# Designing a minibinder for the tail completion protein

Target, the tail completion protein: MEFPDAETVVMDLLEQVAYTCTMAGPETPMPHIRVSRVGGTDDDVTDFPEVEVECFANSGAEAKSMARQCRKLIEDAAATKVNGVLIDDTGCLVGHMQIPDIDPDDRRLIATYQLLMRRH

Starting binder: MDEDTKWYIKNLGTLRKLYKYFKRMAKKTSSKNNKKQFRQLAARQKRYIRELSKMLRKYLKKLAA

This is the structural model for those sequences.
Amino acid sequence: MEFPDAETVVMDLLEQVAYTCTMAGPETPMPHIRVSRVGGTDDDVTDFPEVEVECFANSGAEAKSMARQCRKLIEDAAATKVNGVLIDDTGCLVGHMQIPDIDPDDRRLIATYQLLMRRH
Amino acid sequence: MDEDTKWYIKNLGTLRKLYKYFKRMAKKTSSKNNKKQFRQLAARQKRYIRELSKMLRKYLKKLAA
Repeated sequence: MEFPDAETVVMDLLEQVAYTCTMAGPETPMPHIRVSRVGGTDDDVTDFPEVEVECFANSGAEAKSMARQCRKLIEDAAATKVNGVLIDDTGCLVGHMQIPDIDPDDRRLIATYQLLMRRH
Repeated sequence: MDEDTKWYIKNLGTLRKLYKYFKRMAKKTSSKNNKKQFRQLAARQKRYIRELSKMLRKYLKKLAA
């Protein structure tokens, strides 16, 4: 029995905010959200994935709005099911941050969350 | 230069800036937890650079054919 795919669970949760993906290409819409598992641990019963959420937008205000929506959705997902997957808990490890040396036309905010999920 | 190639070049440039930024932040921070997080973020950008570089090389071969 395998753990649910944390990237898929988070993408399903966040698709209501904007187009979500794990890897962007030239045809990727703007705005969009990129989701990647960046770490975490597991045992025989429980997975503790660490998931990076990046919001890409046409303006700083739009990126901040997307980031706030993503945070609320992820935090509110604790003790709920997302497409049949129970999310036991959630937490923000690194809040959304703006990177000072980034191109102004590449409005990008990055955060990292941890989820707690059980084997199916 | 076509628009897709311009997209790859711009995004690789941004990823290299992010990589350098997270590496600098990992060196500057005294917090062991924050240092770990910055290192993980840097490693993620390096993986994105590799993936995007592979996509660009494939695309350029396709254009040359």

Nothing here is measured in a laboratory: both the structures and the effects on binding are a model's predictions.

## The target's M23 and I99 loops

What happens with binder replacements L15Q, F22W, R24Q and M55P? F22 rests on target I99 and M55 on target M23, while L15 and R24 graze target R108 and D101, respectively.

Prediction: The mutant is less likely to bind, so the starting sequence remains the working design. The model cannot place it reliably. Proline may disrupt helix 2, though any of the replacements could contribute.

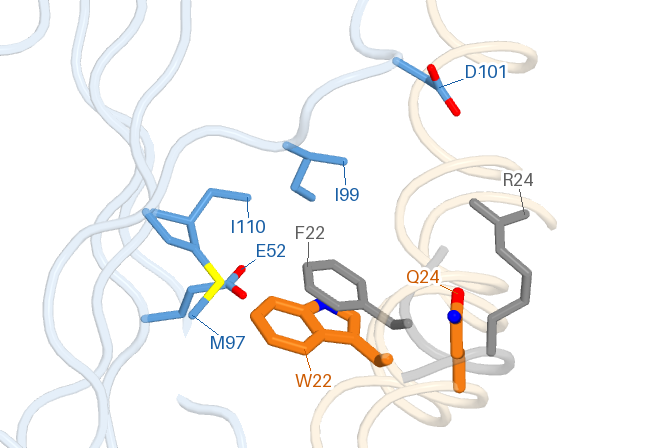
F22W and R24Q near target M97, I99 and D101, with old side chains gray, new ones orange and target residues blue. The close-ups each come from a single predicted structure, whose polar contacts are dashed; a bond that most other predictions lack is treated as absent in the text.

Can arginine stand in for the helix 2 leucine that lies against target M23, as in L52R?

Prediction: Binding becomes less likely, and no dependable pose emerges. A charged group is probably a poor substitute for leucine beside nonpolar methionine.

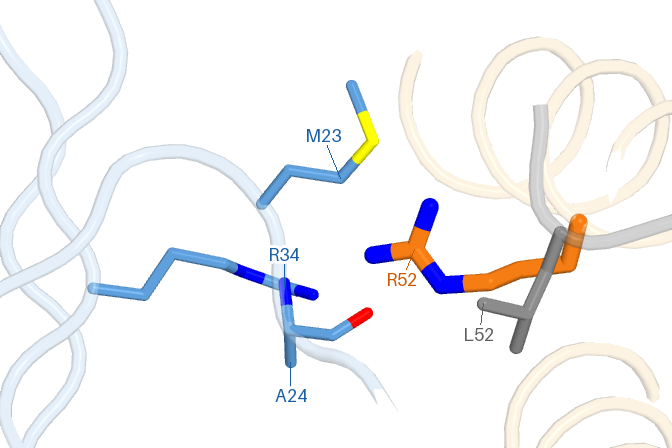
L52R beside target M23, A24 and R34.

How do Y8F, L18Q, Q37I and L41Y fare together? On helix 1, Y8 touches target P26, and L18 meets target I99, I102 and R108. On helix 2, Q37 touches target V94, and L41 target I110.

Prediction: This combination is less likely to bind, and its placement is uncertain. Tyrosine might crowd position 41, but its effect cannot be separated from the others.

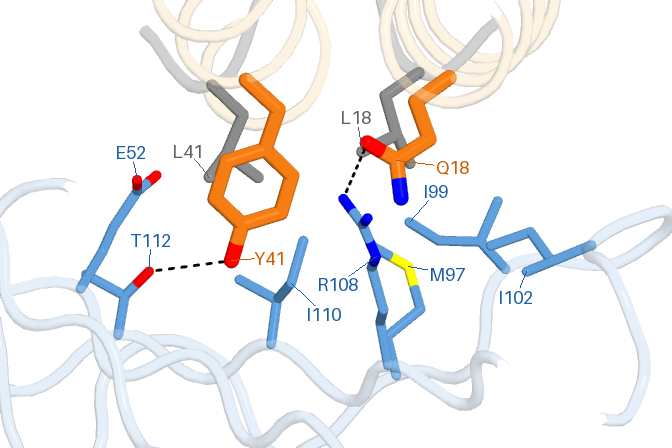
L41Y and L18Q among target I99, I102, R108 and I110.

What follows from L18H and Y48D? Binder L18 lies against target I99, I102 and R108, while Y48 contacts target M23 and R34 and hydrogen-bonds to S36.

Prediction: Binding is about as likely as before, and the working design stays. H18 keeps target I99 and hydrogen-bonds to R108, while D48 forms a salt bridge with target R34. These polar interactions may offset the lost packing.

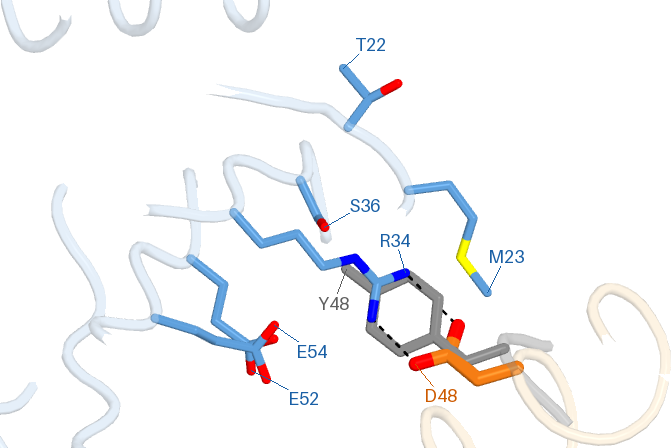
Y48D near target M23, R34 and S36.

## The edges at target P26 and V94

What do W7S, Q37F, F38I and Q45N do? Binder W7 covers target A24, G25 and P26. Binder Q37 and F38 meet target V94 and M97, respectively, and Q45 skims target R108.

Prediction: The model rates binding less likely and finds no convincing arrangement. Serine cannot cover a loop as tryptophan's broad ring does, which is one possible cause among several.

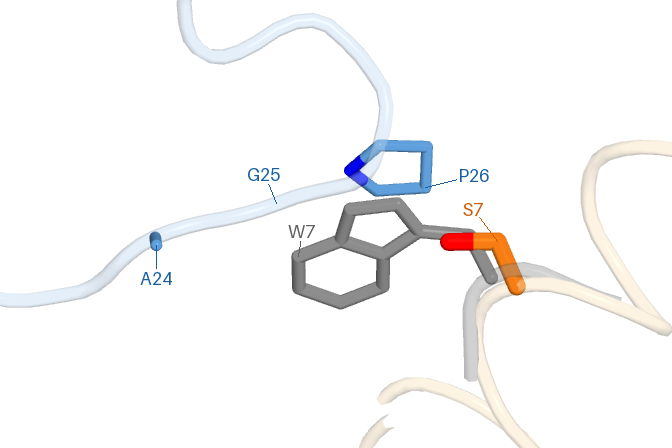
W7S, overlaid on the working design's pose, beside target A24, G25 and P26.

How does helix 1 respond to Y8R and K10N? Y8 leans on target P26, and K10 only brushes target D103 and D105.

Prediction: The chance of binding falls, with no trustworthy pose to inspect. Aromatic rings pack well against proline, so losing tyrosine may matter, as may removing a positive charge near the aspartates.

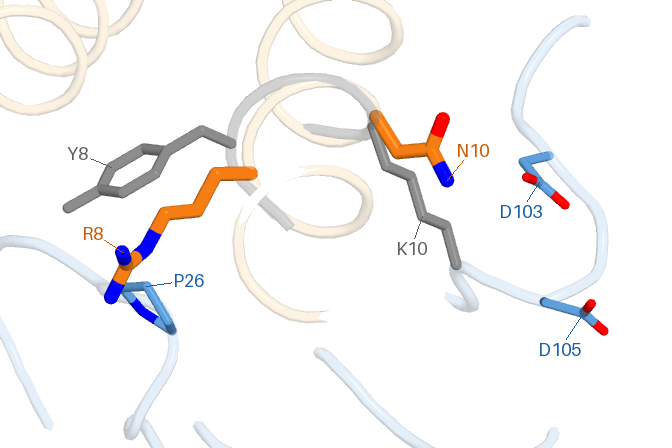
Y8R and K10N, overlaid on the working design's pose, near target P26, D103 and D105.

What about F38V and E51W, far apart on helix 2? F38 sits against target M97, and E51 against target M23.

Prediction: The pair makes binding less likely and leaves the pose unresolved. Valine may fall short of its methionine partner, or tryptophan may be too bulky.

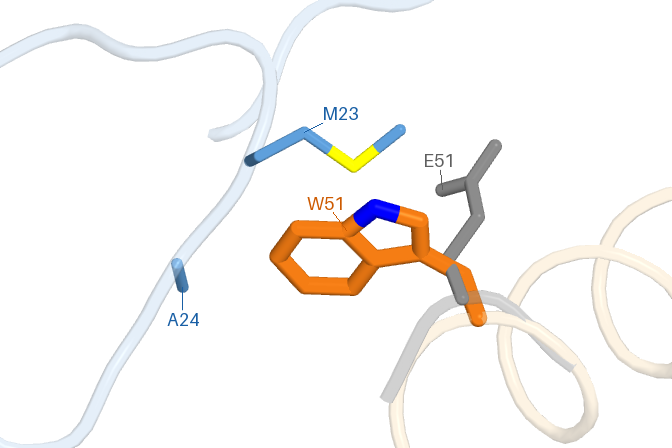
E51W beside target M23 and A24.

What does Q37F do alone, replacing the glutamine that touches target V94?

Prediction: The likelihood of binding hardly moves, and the replacement is not kept. F37 reaches target M97 as well as V94, without evident benefit. This suggests that the earlier mutant containing Q37F suffered mainly from its other replacements.

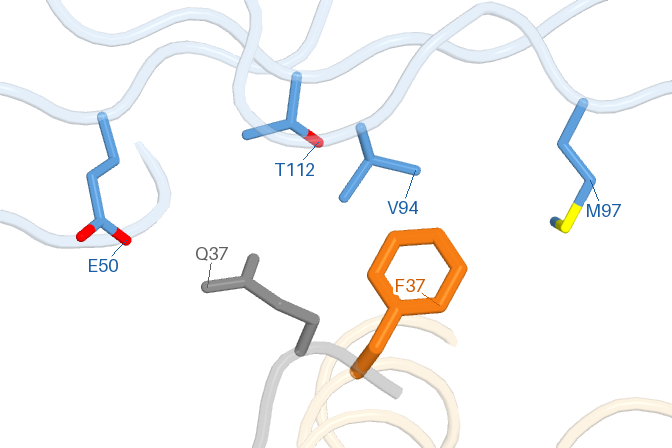
Q37F near target V94 and M97.

## Around target I102 and R108

What comes of T14Y, L18E, F22Y and R44S? Binder T14 lightly touches target I102, D106 and R108, and L18 contacts target I99, I102 and R108. Binder F22 meets target I99, and R44 lies along target V38 and E52.

Prediction: The mutant is about equally likely to bind and is set aside. Y14 packs against target I102 and R108, Y22 adds target M97, and S44 retains only target V38. E18 keeps leucine's contacts and forms a salt bridge with target R108, but approaches the similarly charged E54. Elsewhere, hydrogen bonds shift and binder L52 leaves target M23. Gains and losses plausibly cancel.

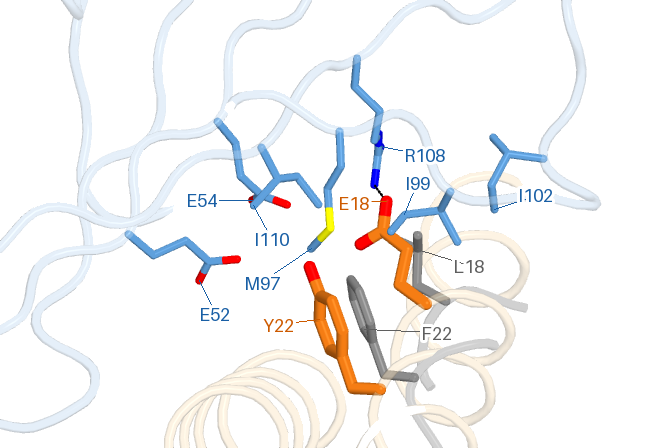
L18E and F22Y among target E54, M97, I99 and R108.

How do two phenylalanines, K10F and L18F, fare? K10 sits just within reach of target D103 and D105, while L18 nestles among target I99, I102 and R108.

Prediction: Binding is less likely, and the model settles on no clear pose. A rigid nonpolar ring may fit poorly at position 18, or be unsuited to the acidic neighbors of position 10.

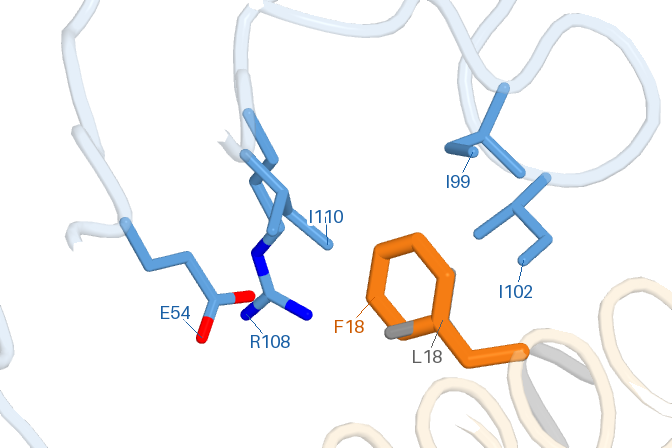
L18F near target I99, I102 and R108.

What is the effect of T14I, where threonine makes only glancing contact with target I102, D106 and R108?

Prediction: This mutant is more likely to bind and becomes the working design. I14 packs against target D103 and D106. Isoleucine branches like threonine but is larger, so it probably fills the space beside this loop better.

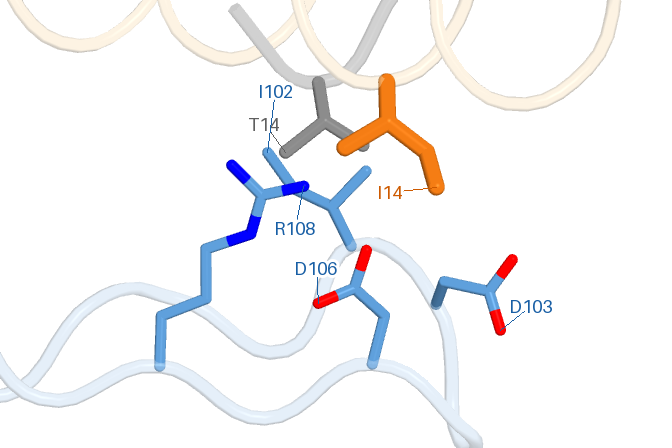
T14I beside target I102, D103, D106 and R108.

## The target strands facing helix 2

What happens with the neighboring replacements R44L and Q45R? In the working design, R44 rests on target S36 and V38, and Q45 has no consistent partner.

Prediction: Binding becomes far more likely, and both replacements are carried forward. L44 packs against target S36, V38 and E52. R45 forms salt bridges with target E52 and E54, despite the target's positive R34 and R108 nearby. Moving arginine one position along seems to aim its charge at the glutamates while leaving leucine beside valine, though neither replacement is tested alone.

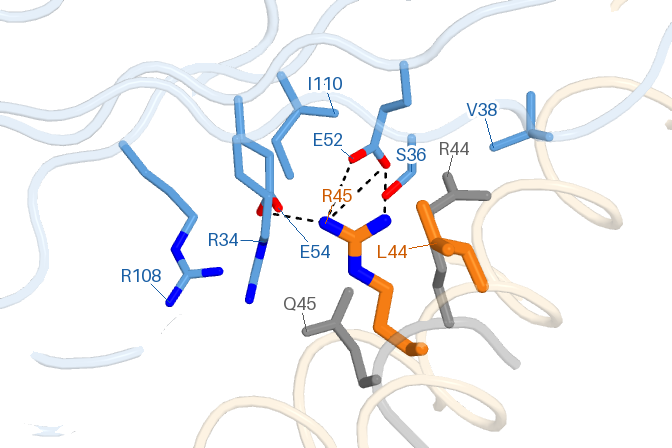
R44L and Q45R facing target S36, V38, E52 and E54.

How does a larger ring fare in Y48W? The binder's tyrosine now lies against target R34 and hydrogen-bonds to both R34 and S36.

Prediction: With tryptophan, the binder is less likely to bind, so tyrosine stays. W48 touches both residues but lacks the hydrogen bonds. Although binder Q37 gains a hydrogen bond to target E50, L44 loses target V38 and E52, and E51 loses target M23. The bulkier ring may shift the helix.

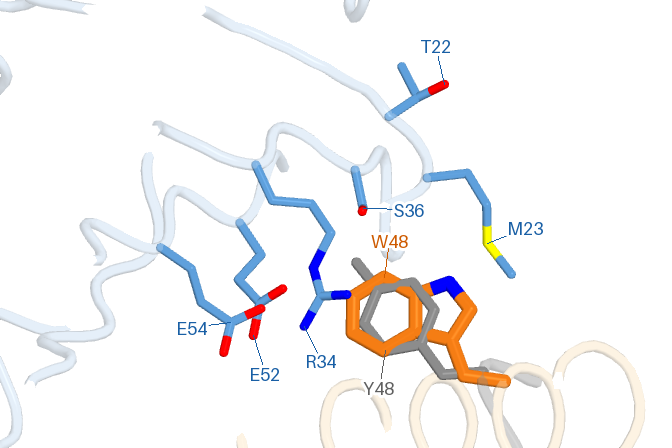
Y48W near target M23, R34 and S36.

## Both helices and the target's M97 to P100 stretch

What results from D4N, L18A, Y21W and Q40K? On helix 1, D4 touches target P26, L18 target I99 and I102, and Y21 target I99 and P100. Binder Q40 rests on target V38, hydrogen-bonding to its backbone and to target E50.

Prediction: The model finds this mutant more likely to bind, making it the working design. N4 keeps target P26, A18 keeps target I99, and W21 spreads across target M97 through P100. K40 stays on target V38 and forms a salt bridge with E50.

Nearby, binder K10 pairs with target D106, N11 hydrogen-bonds to target R108, and I14 moves from the aspartates onto that arginine. Binder K17 loses its hydrogen bond to the backbone of target I102. Broader ring packing and charge pairing may both help, but no single replacement can be credited.

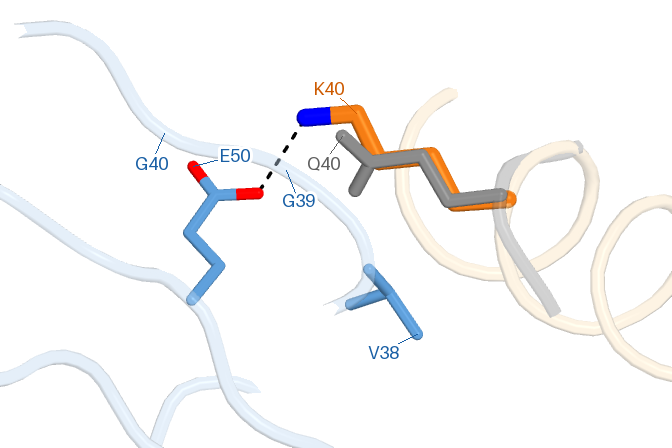
Q40K beside target V38 and E50.

Does side-chain shape matter in L15I, where leucine now just grazes target R34?

Prediction: The chance of binding is essentially unchanged, and leucine stays. I15 brushes target R108 instead, and binder Q37 gains a hydrogen bond to target T112. Position 15 probably touches too little for this conservative swap to register.

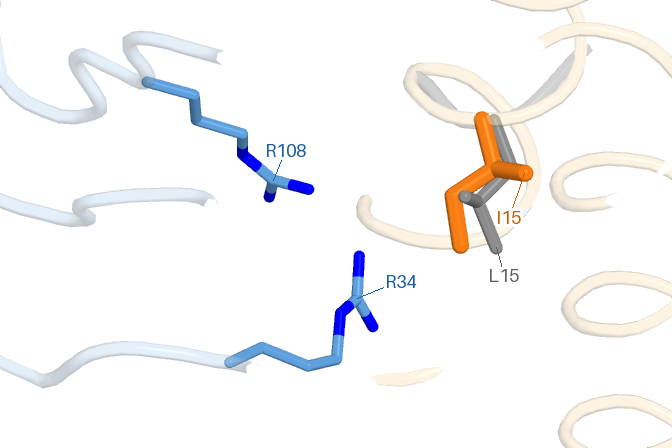
L15I near target R34 and R108.

What do W21Y, Y48Q, E51R and M55Q do together? Binder W21 spans target M97 through P100. Binder Y48, E51 and M55 all touch target M23, and Y48 also hydrogen-bonds to target R34 and S36.

Prediction: Binding is less likely, so none is kept. Y21 misses target Q98, Q48 and Q55 make only faint contact, and R51 stays on target M23. Binder K17 and F22 gain packing, but K10, N11 and I14 lose their links to target D106 and R108. Thinner coverage by both helices is a plausible cause.

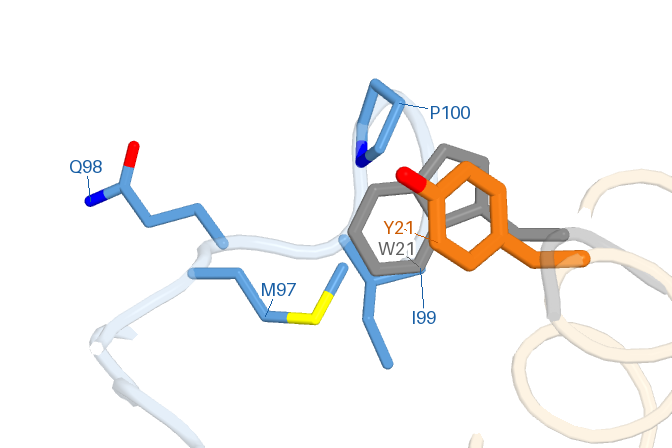
W21Y beside target M97, Q98, I99 and P100.

## The whole interface

The best design carries D4N, T14I, L18A, Y21W, Q40K, R44L and Q45R. By the model, it is far more likely to bind than the starting binder, and its interface is confidently predicted.

Final binder: MDENTKWYIKNLGILRKAYKWFKRMAKKTSSKNNKKQFRKLAALRKRYIRELSKMLRKYLKKLAA

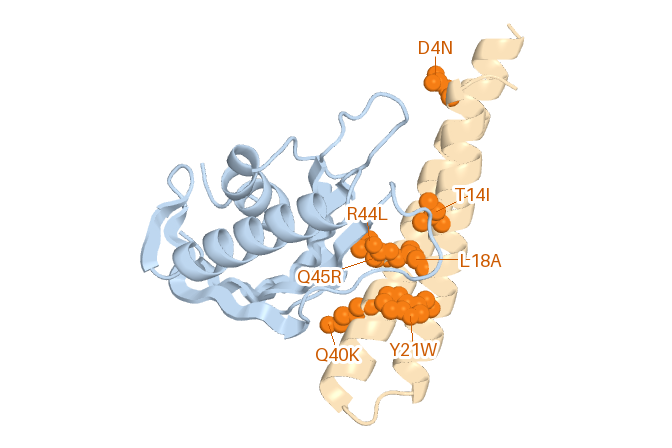
The final complex, with the target pale blue, the binder pale orange and side chains that differ from the start as orange spheres.

On binder helix 2, the predictions most strongly favor leucine at 44, against target V38, together with arginine at 45, facing target E52 and E54. They also favor tyrosine at 48 for hydrogen bonds to target R34 and S36, although aspartate is tolerated in one earlier combination. Nonpolar binder L52 and M55 cover target M23.

On helix 1, isoleucine at 14 helps on its own, and the favored designs retain aromatic W7 and Y8 over target P26. A small residue at 18 and a broad ring at 21 by target I99, with helix 2's lysine at 40 by target E50, are supported only as part of a group.

The predictions argue against arginine at 52 and tryptophan at 48. Less certainly, because the replacements come in combinations, they discourage proline at 55 and removing the rings at 7, 8 or 38.